# Nanobody recognition of Group-specific protein

Target, Group-specific protein: MKPEFLKAVHDAIGNVEHIHIEESGADSLLIHHDDAQQLQQVAKTLENNNFRSALRTTGDASYIEVLNR

Starting nanobody, numbered sequentially along the chain: QVQLVETGGGLVQAGGSLRLSCATSGFTFTDFNSGWYRQAPGKERELVASIFRDGDTNYADSVKGRFTISRDNAKNTISLEMNSLKPDDTAVYYCNILQQRGGFRNNWGQGTQVTVSS

All structures are models, and the binding effects estimated from them have not been tested by experiment.

## Variant 1

The nanobody receives arginine in place of Ser50 in CDR2 and leucine in place of Gly103 in CDR3. The old residues graze the target's Asn50 and Ala8, respectively.

The predicted effect is negative, so the starting design remains the parent, the best so far. Arg50 hydrogen-bonds to the target's Phe51 backbone and Leu103 finds no lasting partner, while the nanobody's Tyr37 and Asn96 lose contacts with target Asn50. Added bulk may unseat that residue, though either mutation could be responsible.

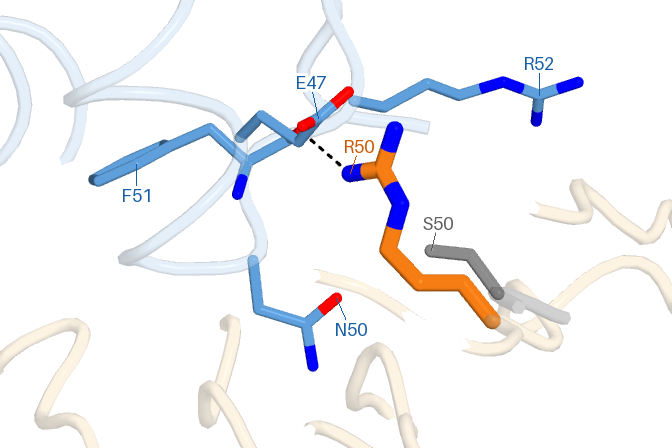
Arginine in place of Ser50 near target Asn50 and Phe51, with the old side chain gray, the new one orange and target residues blue. Dashes in these pictures mark polar contacts in a single prediction; the discussion ignores those that don't recur across predictions.

## Variant 2

CDR1 takes proline in place of Asn33, which hydrogen-bonds to target Asn50 through both its backbone and its side chain.

This variant is predicted to bind worse. Proline keeps the backbone bond but has no side-chain donor, and the nanobody's Tyr37 no longer rests against target Asn50. The missing amide probably accounts for some of the loss.

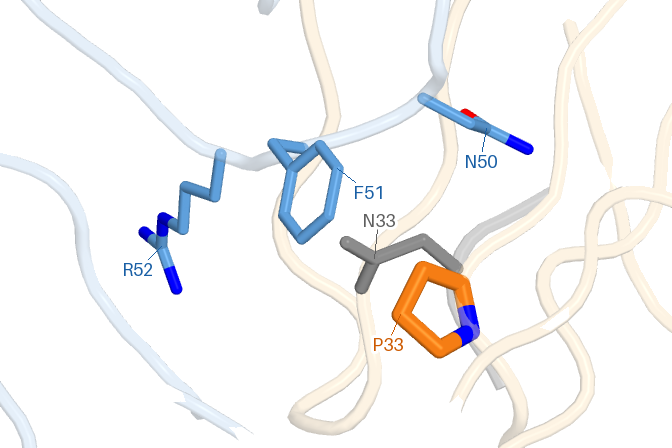
Proline in place of Asn33, with target Asn50, Phe51 and Arg52.

## Variant 3

The mutation is leucine in place of Asn106, a CDR3 residue that lies against target Asn49 and hydrogen-bonds to its side chain and backbone.

It is predicted to weaken binding greatly, and no reliable complex emerges. Leucine is similar in size to asparagine but nonpolar, which suggests that this site depends on hydrogen bonding.

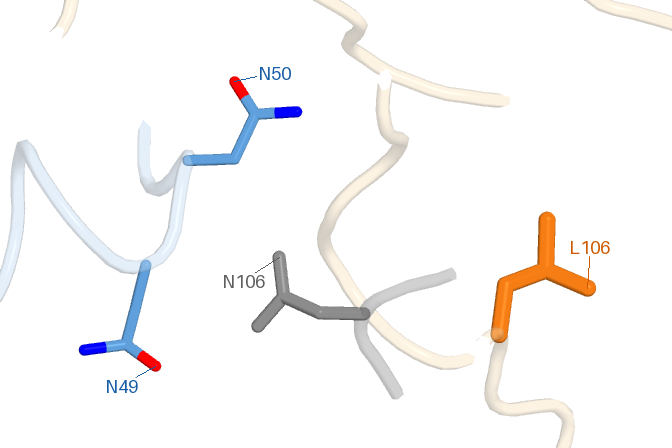
Leucine in place of Asn106, overlaid on the parent's pose beside target Asn49 and Asn50.

## Variant 4

Glutamate in place of Asp54 in CDR2 accompanies tyrosine in place of Gln100 in CDR3. Asp54 forms a salt bridge with target Arg52, while Gln100 only brushes target Lys2 and Asn68.

The pair is predicted to strengthen binding, and this variant becomes the parent. Tyr100 settles against the target's Glu4, Phe5, Ala8 and Phe51, and Glu54 trades the salt bridge for contact with target Arg69. Hydrogen bonds to target Asn50 also shift, with the nanobody's Ser34 and Ser50 gaining them and the backbones of Asn33 and Asn96 losing them. An aromatic ring covering a largely nonpolar patch plausibly explains the gain, but neither mutation is tested alone.

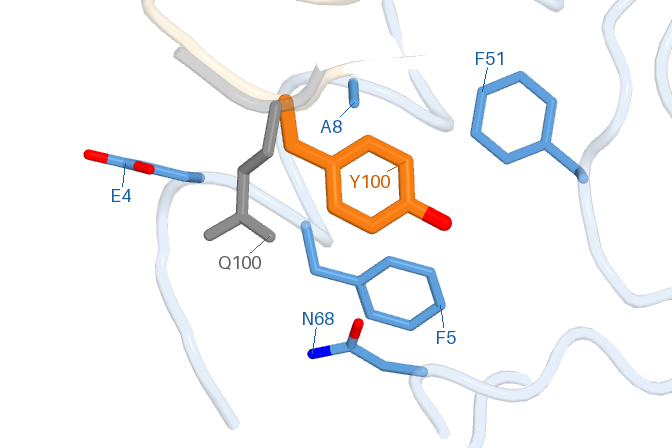
Tyrosine in place of Gln100 among target Glu4, Phe5, Ala8, Phe51 and Asn68, with the old binder overlaid on the new pose.

## Variant 5

CDR3 now carries glutamine in place of Asn96, whose side chain hydrogen-bonds to target Asn50.

The predicted effect is positive, and the mutation is carried forward. Gln96 keeps that bond, nestles against target Asn50 and also bonds to the target's Asn49 backbone. One extra methylene apparently lets the same amide chemistry reach both residues.

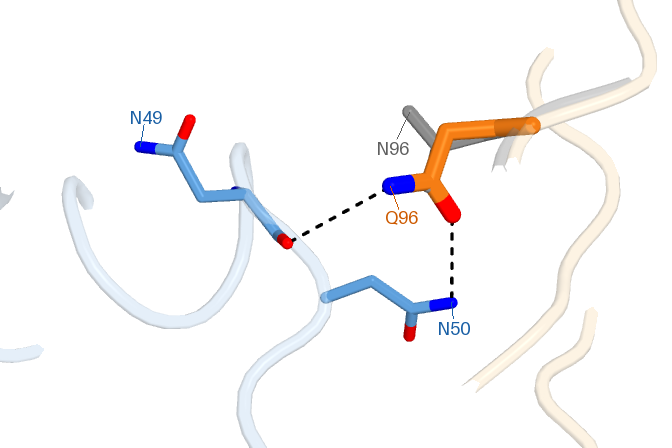
Glutamine in place of Asn96, with target Asn49 and Asn50.

## Variant 6

Four mutations come together: proline in place of Asp31 in CDR1, tyrosine in place of Phe52 in CDR2, and, in CDR3, aspartate in place of Arg101 and glutamate in place of Arg105. Phe52 leans on target Arg52, Arg101 skims target Glu4, and the other two have no persistent partner.

The combination is predicted to bind better and becomes the parent. Each new residue touches much what its predecessor did. The nanobody's Arg53 exchanges a bond to the target's Asn68 backbone for close contact with that residue, and Leu98 lets go of target Asn50. These small shifts do not explain the gain or single out a mutation.

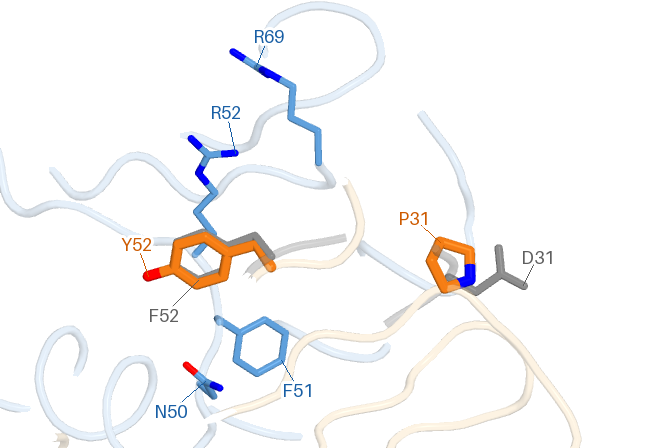
Tyrosine in place of Phe52 and proline in place of Asp31, with target Asn50, Phe51, Arg52 and Arg69.

## Variant 7

Glutamine in place of Asn33 joins three reversions: phenylalanine in place of Tyr52, aspartate in place of Glu54 and asparagine in place of Gln96. In that order, the parent's residues contact the target's Asn50 backbone, Arg52, Arg69 and the Asn49–Asn50 pair.

The predicted effect is strongly negative, with no dependable binding mode. Shortening Gln96 undoes an earlier gain, and a longer amide at nanobody position 33 may overshoot its partner, but their shares cannot be separated.

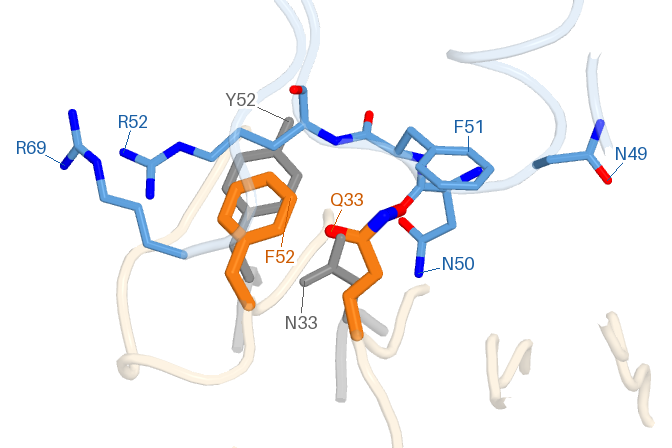
Glutamine in place of Asn33 and phenylalanine in place of Tyr52, with target Asn49, Asn50, Arg52 and Arg69.

## Variant 8

The nanobody has asparagine in place of Ser50, whose hydroxyl now hydrogen-bonds to target Asn50.

This variant is predicted to bind much worse. The hydrogen bond survives, and the nanobody's Asn33 and Gln96 gain contacts nearby. However, its Ser34 loses the bond to target Asn50, and Gln96 the bond to the target's Asn49 backbone. The larger side chain seems to disturb the surrounding polar network.

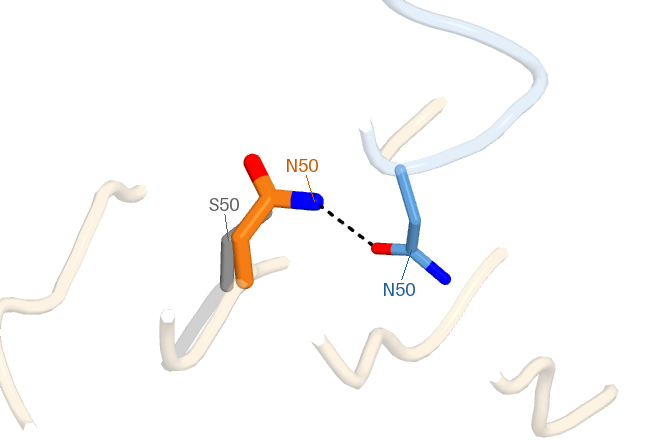
Asparagine in place of the nanobody's Ser50, beside target Asn50.

## Variant 9

CDR2 takes glycine in place of Arg53 and tyrosine in place of Asp56, while CDR3 takes serine in place of Tyr100 and glutamate in place of Gly102. Arg53 contacts target Asn68 and Arg69, and Asp56 forms a salt bridge with target Arg52. Tyr100 covers target Phe5, Ala8 and Phe51 and hydrogen-bonds to Asn68, whereas Gly102 has no regular partner.

Together they are predicted to weaken binding severely, leaving the placement uncertain. Removing two large contacting side chains and a charge pair probably costs too much.

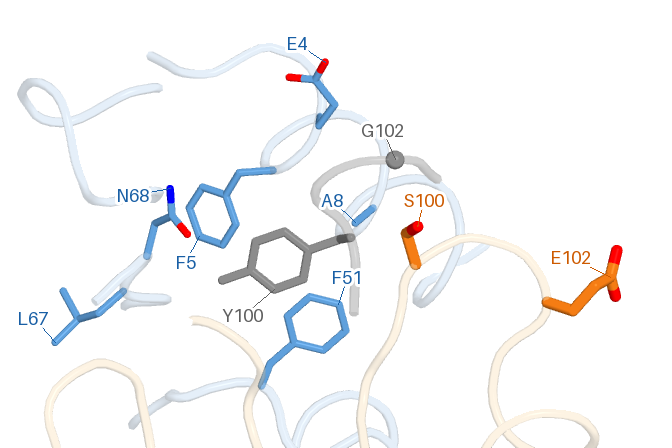
Serine in place of Tyr100 and glutamate in place of Gly102, overlaid on the parent's pose near target Phe5, Ala8, Phe51 and Asn68.

## Variant 10

The sole mutation is arginine in place of Tyr100, the ring that spans the target's Phe5, Ala8, Phe51 and Asn68.

The predicted effect is large and negative. Arg100 ends up near target Lys2, another positive charge. The nanobody's Phe32 picks up target Phe5 and Asn68, but its Ser34, Ser50 and Gln96 lose hydrogen bonds to the target's Asn49–Asn50 segment. Lost aromatic packing and charge repulsion probably both contribute.

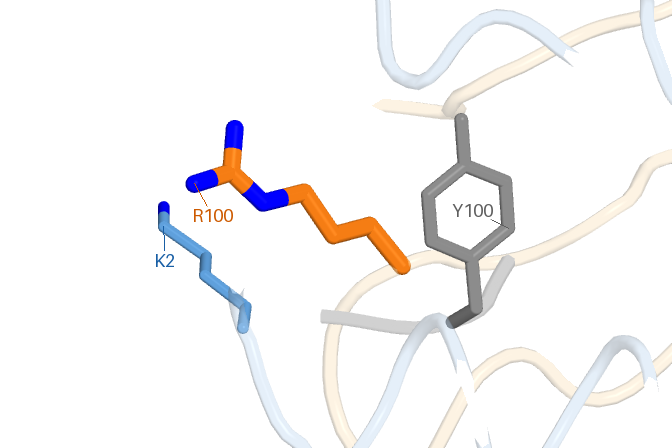
Arginine in place of Tyr100 near target Lys2, with the old binder overlaid on the new pose.

## Variant 11

CDR3 receives proline in place of Asn106, which still touches and hydrogen-bonds to target Asn49.

Proline is predicted to weaken binding. It makes only a glancing contact with target Asn49, and the nanobody's Leu98 takes over from Gln96 in resting against target Asn50. As with leucine, lost hydrogen bonding is the likely cost, though the contacts do not show why the penalty is milder here.

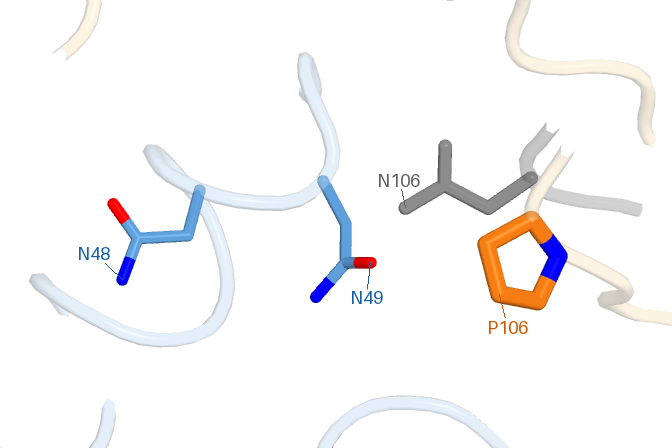
Proline in place of Asn106, with target Asn48 and Asn49.

## Variant 12

This variant has isoleucine in place of Arg53, glycine in place of Asp56, asparagine in place of Gln96 and tyrosine in place of Leu98. The old residues meet, respectively, the target's Asn68 and Arg69, its Arg52, its Asn49 and Asn50, and its Phe51.

It is predicted to bind far worse and cannot be placed with confidence. Several polar interactions are probably lost at once, so the result says little about tyrosine at nanobody position 98.

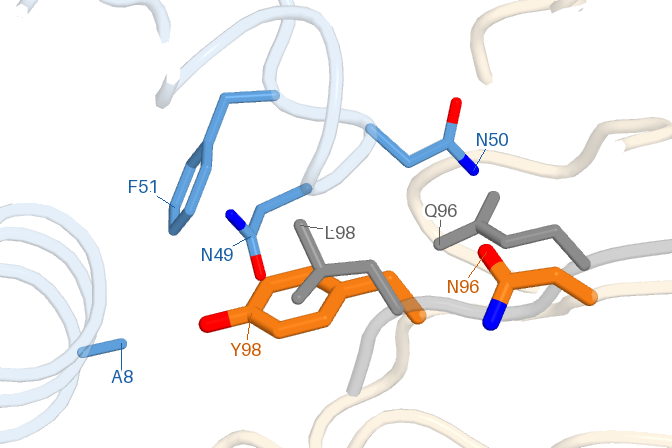
Tyrosine in place of Leu98 and asparagine in place of Gln96, with target Ala8, Asn49, Asn50 and Phe51.

## Variant 13

CDR2 carries isoleucine in place of Tyr52, whose ring lies against target Arg52.

The predicted effect is sharply negative, and no trustworthy complex is obtained. A flat aromatic face can support arginine's planar, charged group, whereas branched isoleucine cannot do so in the same way. Hydrophobicity alone therefore seems insufficient here.

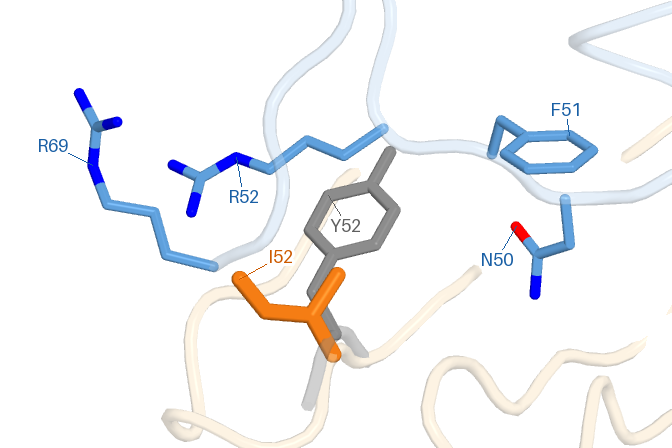
Isoleucine in place of Tyr52, overlaid on the parent's pose near target Arg52 and Arg69.

## Variant 14

The mutations are isoleucine in place of Asn33, tyrosine in place of Ser50, glutamate in place of Tyr52 and histidine in place of Arg53. Asn33 and Ser50 hydrogen-bond to target Asn50, Tyr52 supports target Arg52, and Arg53 reaches target Asn68 and Arg69.

The set is predicted to weaken binding substantially, with no credible arrangement of the chains. A lost amide, crowding at nanobody position 50 and a missing ring at 52 could each contribute.

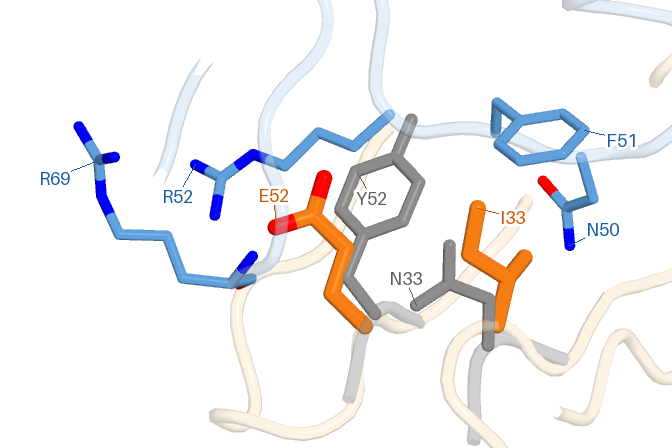
Glutamate in place of Tyr52 and isoleucine in place of Asn33, overlaid on the parent's pose near target Asn50, Arg52 and Arg69.

## Variant 15

Aspartate in place of Tyr52 is paired with arginine in place of Leu98. The parent's residues rest against target Arg52 and Phe51, respectively.

The variant is predicted to bind much worse, and its position is unresolved. Aspartate complements arginine's charge but lacks the ring, while Arg98 would bring a charge to a nonpolar contact. Either could explain the result.

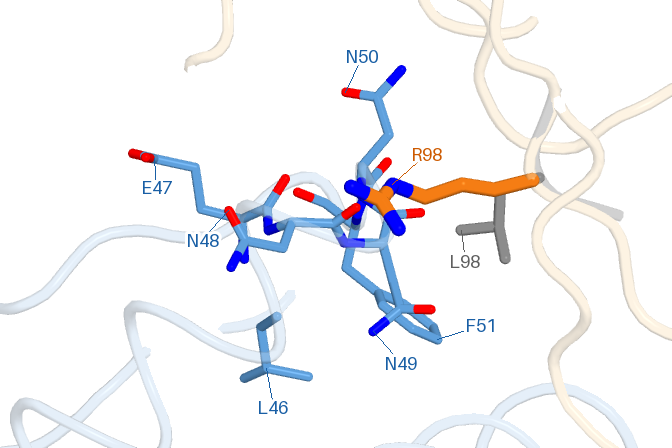
Arginine in place of Leu98, overlaid on the parent's pose near target Asn49, Asn50 and Phe51.

## Variant 16

The nanobody takes arginine in place of Tyr52, the partner of target Arg52, and leucine in place of Phe104. That CDR3 phenylalanine covers the target's Ala8, Asp11, Ala12 and Phe51.

The predicted effect is heavily negative, and modeling yields no convincing complex. The two arginines may repel each other, and leucine may underfill the space left by phenylalanine.

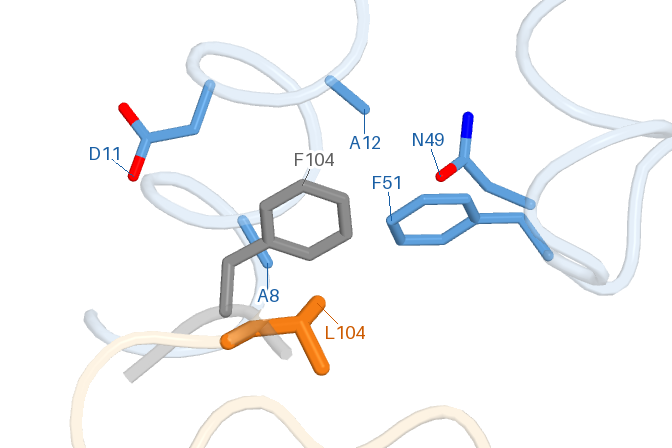
Leucine in place of Phe104, overlaid on the parent's pose near target Ala8, Asp11, Ala12 and Phe51.

## Variant 17

Leucine in place of Asp56 comes with histidine in place of Asp101. Asp56 pairs its charge with target Arg52, while Asp101 just grazes target Glu4.

These mutations are predicted to weaken binding markedly, leaving the binding mode in doubt. Loss of the salt bridge is the likelier cause, although histidine's role is not isolated.

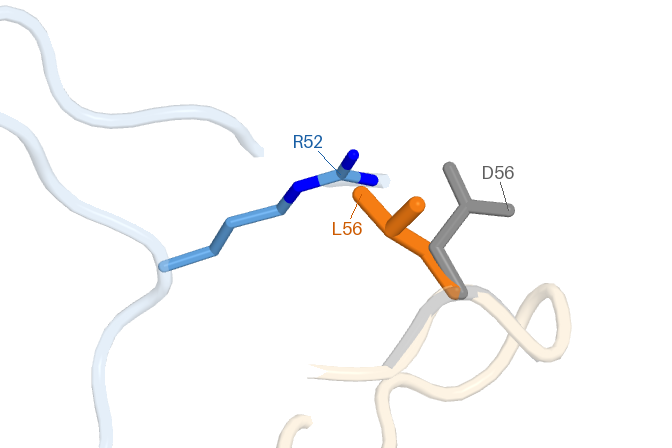
Leucine in place of Asp56, overlaid on the parent's pose beside target Arg52.

## Variant 18

Tyrosine in place of Asn33 is combined with tyrosine in place of Phe104. Asn33 bonds to the target's Asn50 backbone, and Phe104 lies between the target's Ala8–Ala12 stretch of helix and Phe51.

This variant is predicted to bind far worse, without a reliable placement. A ring may be too bulky at nanobody position 33, or the added hydroxyl may fit poorly at 104.

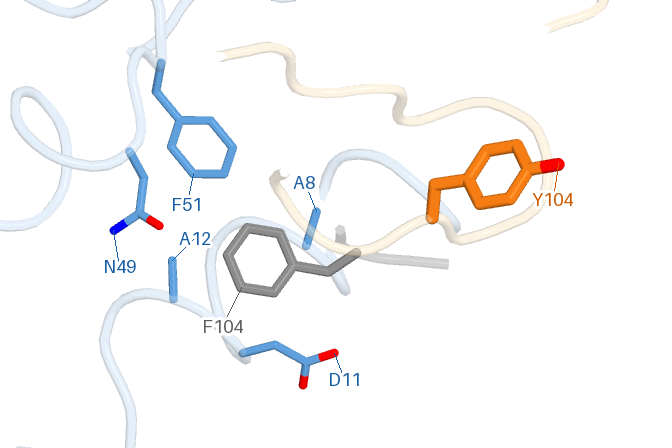
Tyrosine in place of Phe104, overlaid on the parent's pose near target Ala8, Asp11, Ala12 and Phe51.

## What the target asks of a binder

The best design is variant 6, which also carries the mutations of variants 4 and 5. It is predicted to bind far better than the starting nanobody, through a confidently modeled interface.

Final sequence: QVQLVETGGGLVQAGGSLRLSCATSGFTFTPFNSGWYRQAPGKERELVASIYREGDTNYADSVKGRFTISRDNAKNTISLEMNSLKPDDTAVYYCQILQYDGGFENNWGQGTQVTVSS

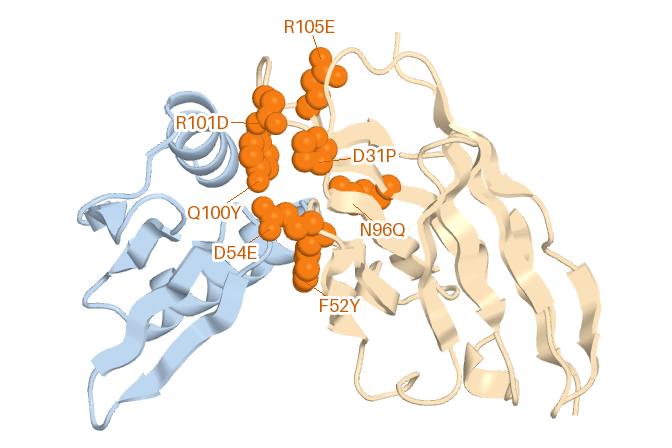
The final complex, with the target pale blue, the nanobody pale orange and side chains that differ from the start as orange spheres.

Around the target's Asn49 and Asn50, the predictions favor polar side chains of well-matched length: the nanobody's Asn33, small Ser50, longer Gln96 and Asn106. The backbone of its Ser34 and framework Tyr37 complete this network, while framework Leu47 touches target Glu47.

On the target's Phe5, Ala8, Ala12 and Phe51, they favor aromatic and nonpolar cover from Tyr100, Phe104 and Leu98. Target Arg52 appears best served by a ring at nanobody position 52 and the carboxylate of Asp56, with the nanobody's Arg53 and Glu54 engaging the target's Asn68–Arg69 end. Support for Arg53, Glu54, Asp56, Leu98 and Phe104 is less direct, since none is changed alone.

In the nanobody, the predictions argue against enlarging Ser50, removing the amides at 33 and 106, giving up the ring at 52, or placing a positive charge at 100.